# Reading a minibinder's interface with a Blautia obeum protein

The starting design, a 70-residue minibinder, lays two helices against a mostly helical face of its target, a DUF4375 domain-containing protein from Blautia obeum.

Target: MMLEQKVMNILARNNFGCKEVIQNDNGKYTAKIYEQIYSIKWFWTISFDGTTGDFIESVYEIACNFNIDDAVEKYRNKFSSITDTVHYMEDRRDNLFELYNRLDGWEPDGKYLAIKKLRELTERYLSLENDLMDAGEATDVMNEIEDAAVDLLIDGTDMTADELFKILDSRRK

Starting design: RRSRIRRSDEIKKVAKELFSLIDQLTEVLESSDSDDESAEAIFIELILEIIEIARDEKDAIINEILNENQ

Modelled complex:
């Protein structure tokens, strides 16, 4: 529910829509998005890990892999000329690239990926609850959480490493 | 056996605190204007709390090991 709304919000400013977002058996997601072309919807299927950053990169991959010649051959009977068919298919690819270009600079992608990593690490730490686990593994997970949080702070704000360590020192007993 | 039970309960407690902070980070990002200095300060404080929890838990794990082996 919330993920589908995020995809819709990202797309709405860029003349694209979203029909659905579903979670696949492997835990990844599929978004069925579309470009509205007069009375026709042209659909794209985007597979991604559930983060905005991976969604945007997957849009680029789909655009790069779109085979114009195959599309032209499939739809040639729908247009008055092969030239018109080629232009139509080039527009579909070009508009998907333009979507990528508008989204690539969208500010919180790195932050959302880092938060996803923090959540995954916390899930890994919680999994130790059910088994006798080496204390080394618990310590390793906490090191990874600290490293990811430090990276998020330094990369996601104007804070420098020197400022961070001064703050951490002042808060430590 | 008590130290194992206490450690399992501690894992659950720490994870719950981390999940709460992570959820709050997400909420700040989704609800914030880019110019909001108060939102950035909250974002920074939440991350600092996550760092402190990770450091404190590492210390707690080490102390538990030393007490059991000594």
């Amino acid at each position: 529910m919330m993920l589908e709304q995020k995809v819709m919000n990202i797309l709405a400013r860029n003349n694209f829509g979203c029909k659905e977002v579903i979670q696949n058996d492997n835990g990844k997601y599929t978004a069925k998005i579309y470009e509205q072309i007069y009375s026709i919807k042209w659909f794209w299927t985007i597979s991604f890990d559930g983060t905005t950053g991976d969604f945007i990169e997957s849009v680029y991959e789909i655009a790069c892999n779109f085979n114009i010649d195959d599309a032209v051959e499939k739809y040639r009977n729908k247009f008055s000329s092969i030239t018109d068919t080629v232009h139509y298919m080039e527009d579909r690819r070009d508009n998907l690239f333009e979507l990528y270009n508008r989204l690539d600079g969208w500010e919180p992608d790195g932050k959302y990926l880092a938060i996803k990593k923090l959540r995954e690490l916390t899930e890994r730490y919680l999994s130790l609850e059910n088994d006798l686990m080496d204390a080394g593994e618990a310590t390793d997970v906490m090191n990874e959480i600290e490293d990811a949080a430090v990276d998020l702070l330094i990369d996601g704000t104007d804070m420098t490493a020197d400022e961070l360590f001064k703050i951490l020192d002042s808060r430590r007993k | 056996r008590r130290s194992r039970i206490r450690r399992s309960d501690e894992i659950k407690k720490v994870a719950k605190e981390l999940f709460s902070l992570i959820d709050q980070l997400t909420e700040v990002l989704e609800s914030s204007d880019s110019d909001d200095e108060s939102a950035e300060a909250i974002f920074i404080e939440l991350i600092l709390e996550i760092i402190e929890i990770a450091r404190d838990e590492k210390d707690a794990i080490i102390n538990e090991i030393l007490n059991e082996n000594q």

The binder's first helix follows the target from Glu129 to Lys111, and its second covers target residues from Ala135 to Arg171. Nothing here is measured in a lab: structures and outcomes alike are computed predictions. Below, mutated residues are always the binder's, and the partners they touch are the target's.

## 1. Ser3Val and Ile22Leu

Ser3 has no steady partner, while Ile22 rests on Leu118 and Arg119. True or false: these mutations change predicted binding very little.

False; it improves, and this variant becomes the running best. Leu22 keeps both partners and adds a backbone hydrogen bond to Arg119. Val3 and the binder's Ile5 form backbone hydrogen bonds with Ala135 and Met133, and its Arg2 pairs with Asp134. Anchoring this tail may explain the gain, though neither mutation is isolated.

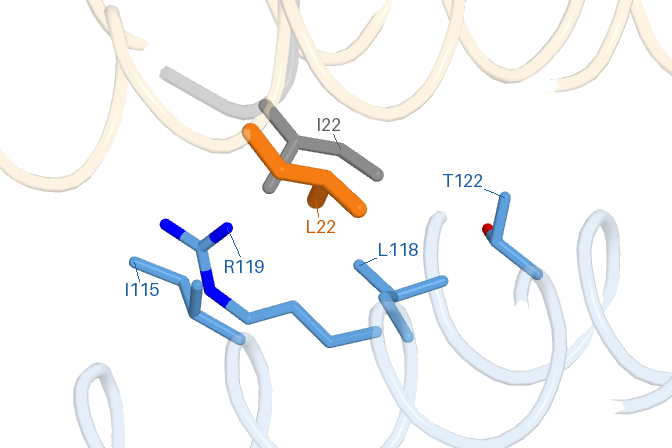
Ile22Leu near Leu118 and Arg119, with the old side chain gray, the new one orange and target residues blue. Dashes in these pictures mark polar contacts in a single prediction; only those that persist from model to model count as bonds in the text.

## 2. Val14Leu, Leu18Gln, Asp23Ser and Arg55Leu

Val14 touches Tyr125 and Leu18 touches Thr122; Asp23 and Arg55 form salt bridges with Arg119 and Glu146. Is this variant worth synthesizing for tighter binding?

No, it is predicted to bind far worse. Both bridges vanish, Leu14 loses contact and Gln18 only grazes the target. Losing charge pairs and nonpolar packing together is the likely cost.

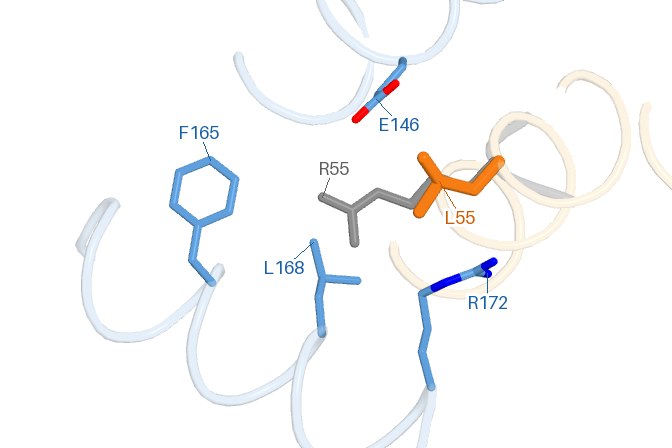
Arg55Leu beside Glu146 and Arg172.

## 3. Ser8Arg and Ile50Phe

Ser8 sits against Glu129, and Ile50 brushes Ile145 and Ala149. Do the mutations leave binding intact?

No, they impair modelled binding. Arg8 gains salt bridges with Glu129 and Asp131, and Phe50 packs against Leu118, Ile145 and Ala149. Yet the first helix loses hydrogen bonds to Arg119, so the added bulk may unseat it.

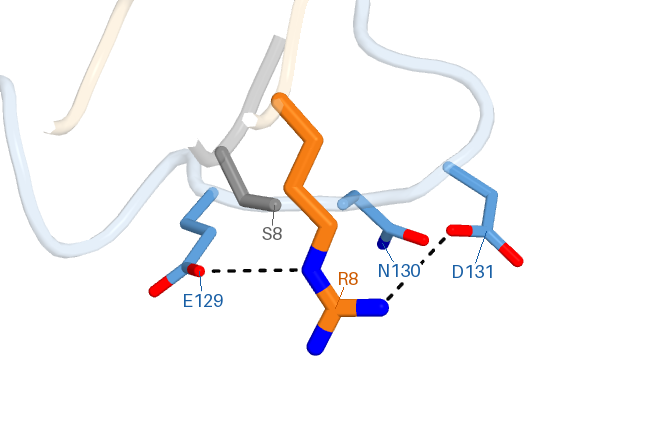
Ser8Arg beside Glu129, Asn130 and Asp131.

## 4. Arg7His, Phe43Tyr, Glu52Asp and Glu57Gln

Arg7 grazes Met133, Phe43 lies on Lys111, Leu152 and Thr157, Glu52 pairs with Arg171, and Glu57 hydrogen-bonds to Tyr125. Does this variant lose affinity?

Yes, predicted affinity falls. Asp52 and Gln57 keep those bonds and His7 packs on Met133, but Tyr43 loses Thr157. Such small shifts leave the cause unclear.

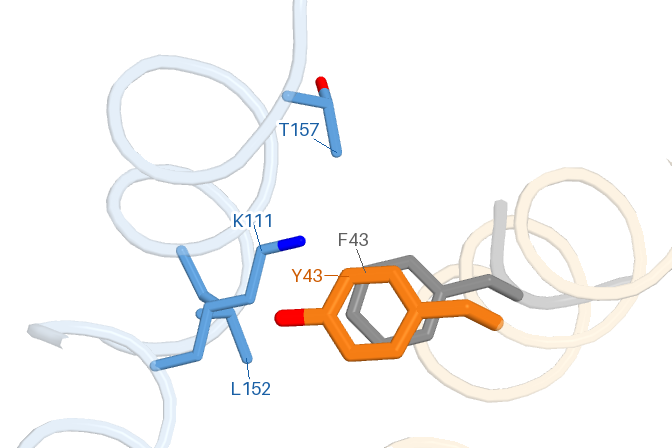
Phe43Tyr among Lys111, Leu152 and Thr157.

## 5. Arg4Ala and Leu25Val

Arg4 leans on Leu132 and Met133, and Leu25 on Ile115. True or false: these mutations hardly alter predicted binding.

True. Val25 still reaches Ile115, while Ala4 nearly loses contact, suggesting that a long side chain at position 4 is dispensable.

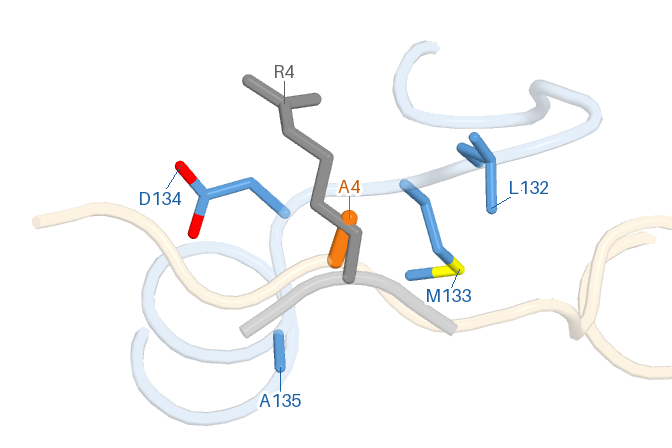
Arg4Ala beside Leu132 and Met133.

## 6. Glu30Trp, Ser34Trp, Ile51Phe and Lys58Thr

Glu30 and Ser34 only skim the target. Ile51 nestles among Glu146, Ala149, Val150 and Leu168, while Lys58 bonds with Asn143 and Glu146. Does this variant merit synthesis?

No, it is expected to bind worse. Trp30 finds Lys6, Ile10 and Thr52, and Trp34 finds Lys111, but Phe51 loses Ala149 and Thr58 retains only Thr139. The new peripheral packing apparently cannot repay these losses.

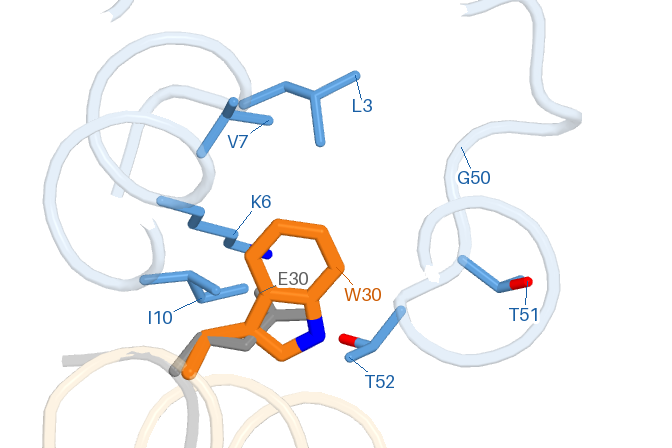
Glu30Trp near the target's Lys6, Ile10 and Thr52, with the old binder overlaid on the new pose.

## 7. Arg4Met and Ile47Met

Arg4 touches Leu132 and Met133; Ile47 covers Ala149, Leu152 and Leu153. Does binding survive these mutations?

Yes, the prediction is essentially unchanged. Met4 adds Asp134, and Met47 keeps all three partners, probably because it is similarly nonpolar and flexible enough to fit.

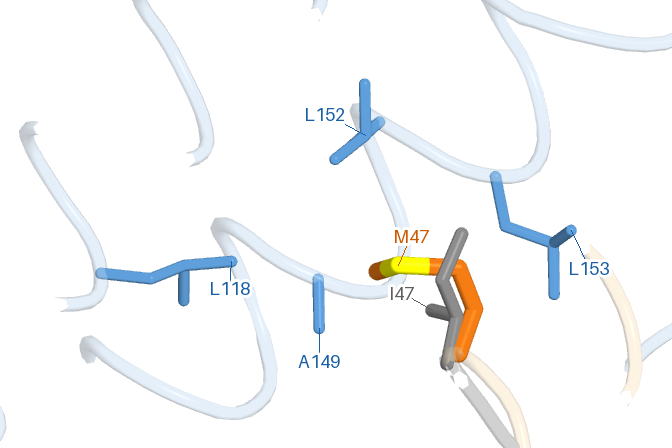
Ile47Met against Ala149, Leu152 and Leu153.

## 8. Arg4Met, Ile11Val, Ser34Pro and Leu48Ile

Arg4 again starts on Leu132 and Met133. Ile11 touches Tyr125, Leu128, Glu129 and Met133, Ser34 grazes Arg13, and Leu48 meets Leu153 and Ile167. Does this variant give up affinity?

No, it gains predicted affinity and becomes the running best. Val11 trades Leu128 for Leu126, Ile48 trades Leu153 for Arg171, and Pro34 has no steady partner. The binder's Ser8 gains a hydrogen bond to Glu129. Subtle repacking may be responsible, since Met4 brings no clear gain in variant 7.

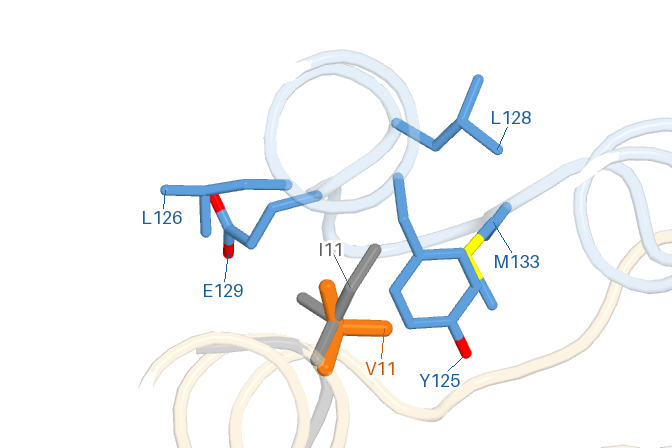
Ile11Val among Tyr125, Leu126, Leu128, Glu129 and Met133.

## 9. Arg2Lys and Thr26Glu

Arg2 pairs with Asp134, and Thr26 hydrogen-bonds to Arg119. True or false: predicted binding stays about level.

True. Lys2 nearly lets go of Asp134, while Glu26 forms a salt bridge with Arg119. The changes may cancel, or both may matter little.

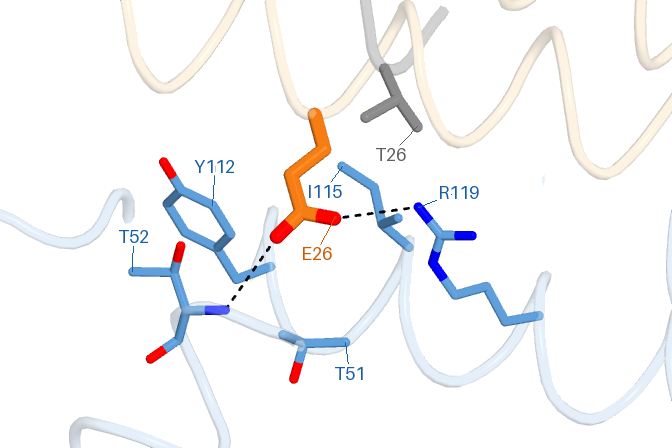
Thr26Glu near Tyr112 and Arg119.

## 10. Leu22His, Phe43Ile, Ile47Pro and Glu57Ser

Leu22 rests on Leu118 and Arg119, Phe43 and Ile47 share Leu152, and Glu57 bonds to Tyr125. Is this variant worth making for a tighter grip?

No, predicted binding is far weaker. His22 adds hydrogen bonds to Leu118 and Thr122, but Ile43 almost loses contact, Pro47 loses Ala149 and Ser57 loses Tyr125. Proline, lacking a backbone NH, may also distort the second helix.

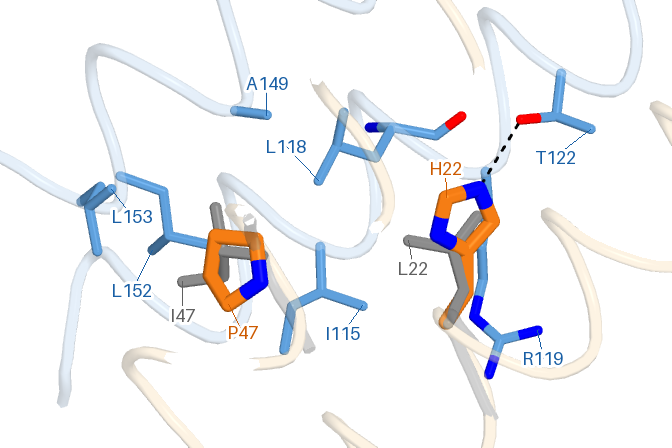
Leu22His and Ile47Pro near Leu118, Thr122, Leu152 and Leu153, with the old binder overlaid on the new pose.

## 11. Ala15Val and Asp59His

Ala15 touches Leu126, and Asp59 has no steady partner. Do these mutations leave binding intact?

Yes, modelled binding barely moves. His59 remains unengaged. Val15 adds Thr122 and Tyr125, but the binder's Val11 and Val14 each lose a contact, so packing seems merely redistributed.

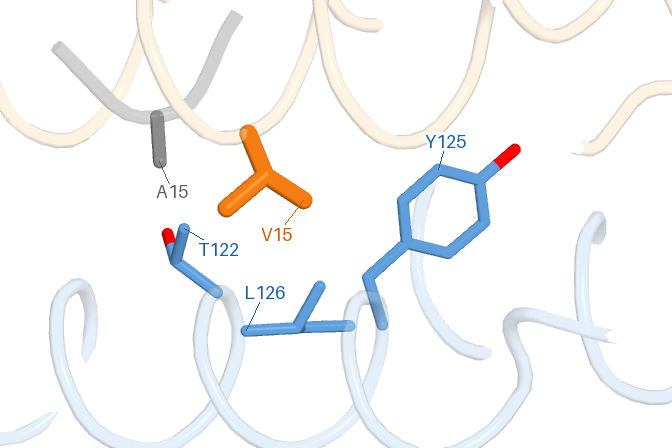
Ala15Val against Thr122, Tyr125 and Leu126.

## 12. Val3Ile, Arg6Asn, Thr26Glu and Glu30Asp

Val3 holds Ala135, Arg6 touches Leu132, Thr26 bonds to Arg119, and Glu30 rests on Tyr112. Does this variant lose affinity?

No, predicted affinity is preserved. Ile3 keeps the backbone bond and Asn6 loses Leu132, while Glu26 and Asp30 form salt bridges with Arg119 and Lys6. These bridges may add little because water competes for charged groups.

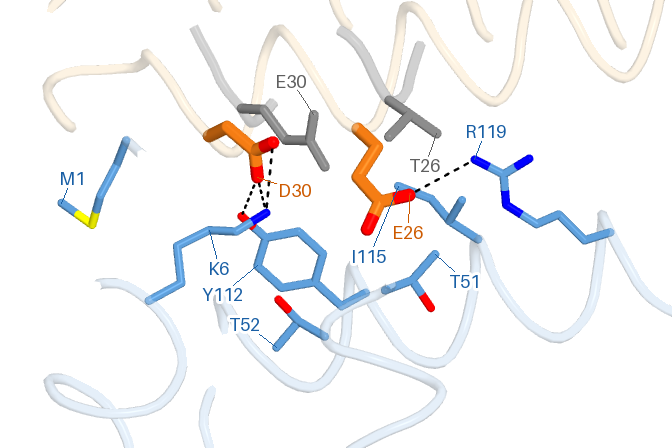
Thr26Glu and Glu30Asp near the target's Lys6, Tyr112 and Arg119.

## 13. Phe43Asp and Ala54Tyr

Phe43 lies on Lys111, Leu152 and Thr157, and Ala54 sits against Glu146. True or false: these mutations make little difference to predicted binding.

False; it deteriorates sharply. Asp43 has no steady contact, while Tyr54 reaches Thr122, Met142 and Ile145. Lost aromatic packing, crowding at position 54, or both could be responsible.

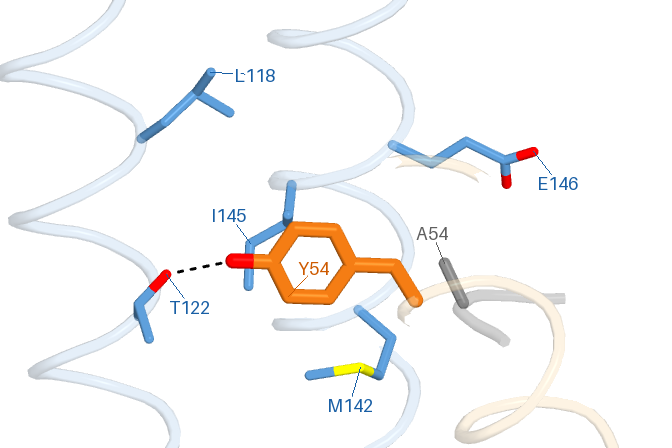
Ala54Tyr among Thr122, Met142, Ile145 and Glu146.

## 14. Arg2Asn, Thr26Phe, Leu29Val and Ile47Arg

Arg2 and Thr26 bond with Asp134 and Arg119. Leu29 spans Lys111, Tyr112 and Ile115, and Ile47 covers Ala149, Leu152 and Leu153. Is this variant worth synthesizing?

No, it is predicted to bind much worse. Asn2 still bonds to Asp134 and Phe26 meets Tyr112, but Val29 keeps only Lys111. Arg47 puts a charge on a nonpolar patch, plausibly explaining why the binder's Phe43 loses Leu152 and Thr157.

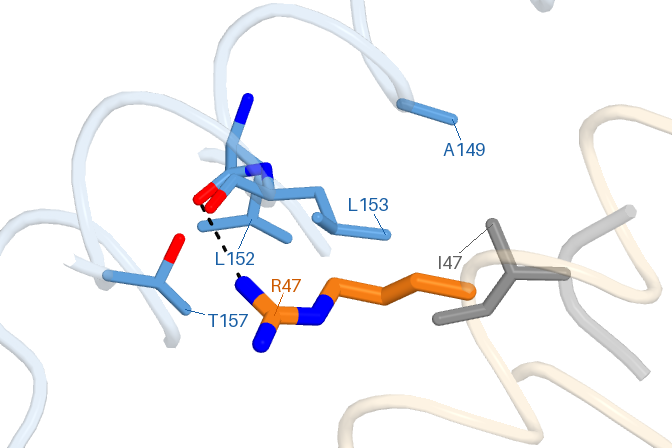
Ile47Arg near Ala149, Leu152, Leu153 and Thr157.

## 15. Lys12Arg, Glu52Tyr, Ala54Arg and Asp59Gly

Lys12 touches Glu129, Glu52 pairs with Arg171, Ala54 meets Glu146, and Asp59 lacks a steady partner. Does binding come through intact?

No, it weakens in the model. Arg12 and Arg54 gain salt bridges with Glu129 and Glu146, but Tyr52 abandons Arg171 for Leu168 and Arg172. That lost pairing, bulk at position 54 or a helix loosened by glycine may outweigh the gains.

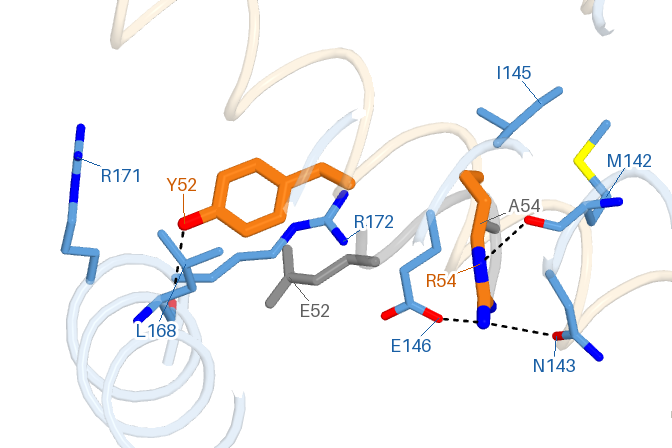
Ala54Arg and Glu52Tyr near Met142, Glu146, Leu168 and Arg171.

## 16. Arg6Lys, Ala15Glu, Phe19Ala and Glu30Ser

Arg6 touches Leu132, Ala15 touches Leu126, Phe19 spans Arg119, Thr122 and Glu123, and Glu30 rests on Tyr112. Does this variant sacrifice affinity?

No, computed affinity holds. Lys6 keeps its partner, Glu15 adds Thr122, and Ser30 makes a backbone hydrogen bond to Tyr112. Ala19 scarcely reaches the target, suggesting that the ring is expendable, at least alongside these mutations.

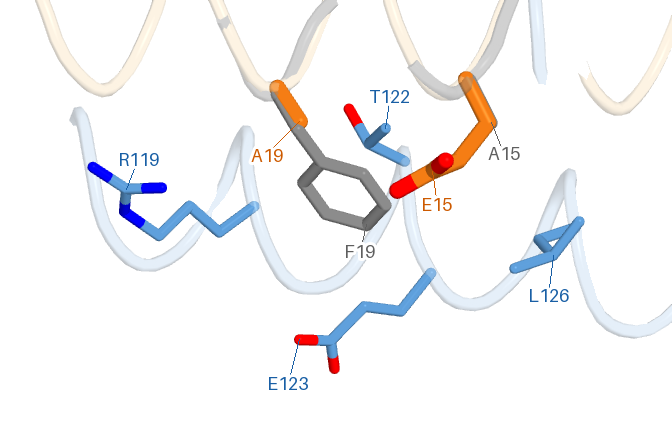
Phe19Ala and Ala15Glu along Arg119, Thr122, Glu123 and Leu126.

## What the predictions favor

The best design overall is variant 8, with a confidently modelled interface and better predicted binding than the start. It carries Ser3Val, Arg4Met, Ile11Val, Ile22Leu, Ser34Pro and Leu48Ile.

Final design: RRVMIRRSDEVKKVAKELFSLLDQLTEVLESSDPDDESAEAIFIELIIEIIEIARDEKDAIINEILNENQ

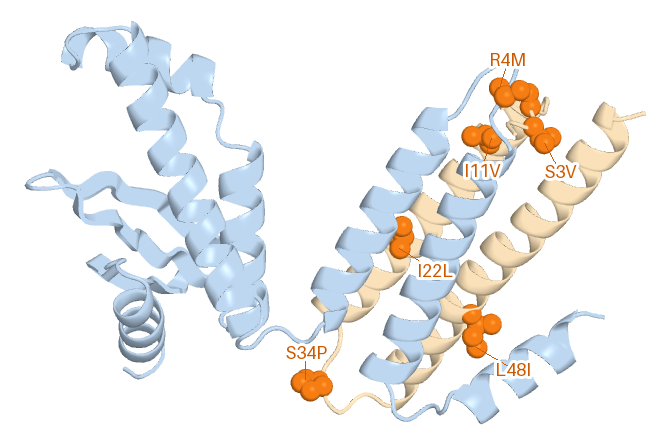
The final complex, with the target pale blue, the binder pale orange and side chains that differ from the start as orange spheres.

Because mutations come in groups, each position's role is an inference. The predictions favor a binder tail whose backbone pairs with the target's Met133 and Ala135, and moderate nonpolar side chains at binder positions 11, 18, 22 and 29. On the second helix, they favor Phe43 and aliphatic residues at 47, 48 and 51, facing the target's patch from Ala149 to Leu168.

Around this core, the better models retain the binder's Asp23 against the target's Arg119, Glu52 against Arg171, Glu57 against Tyr125, and Arg55 and Lys58 against Glu146. Binder positions 4, 6, 15, 19 and 30 appear tolerant. The predictions discourage replacing Phe43, placing charge or proline at 47, and adding bulk at 50, 51 or 54, even where new contacts result.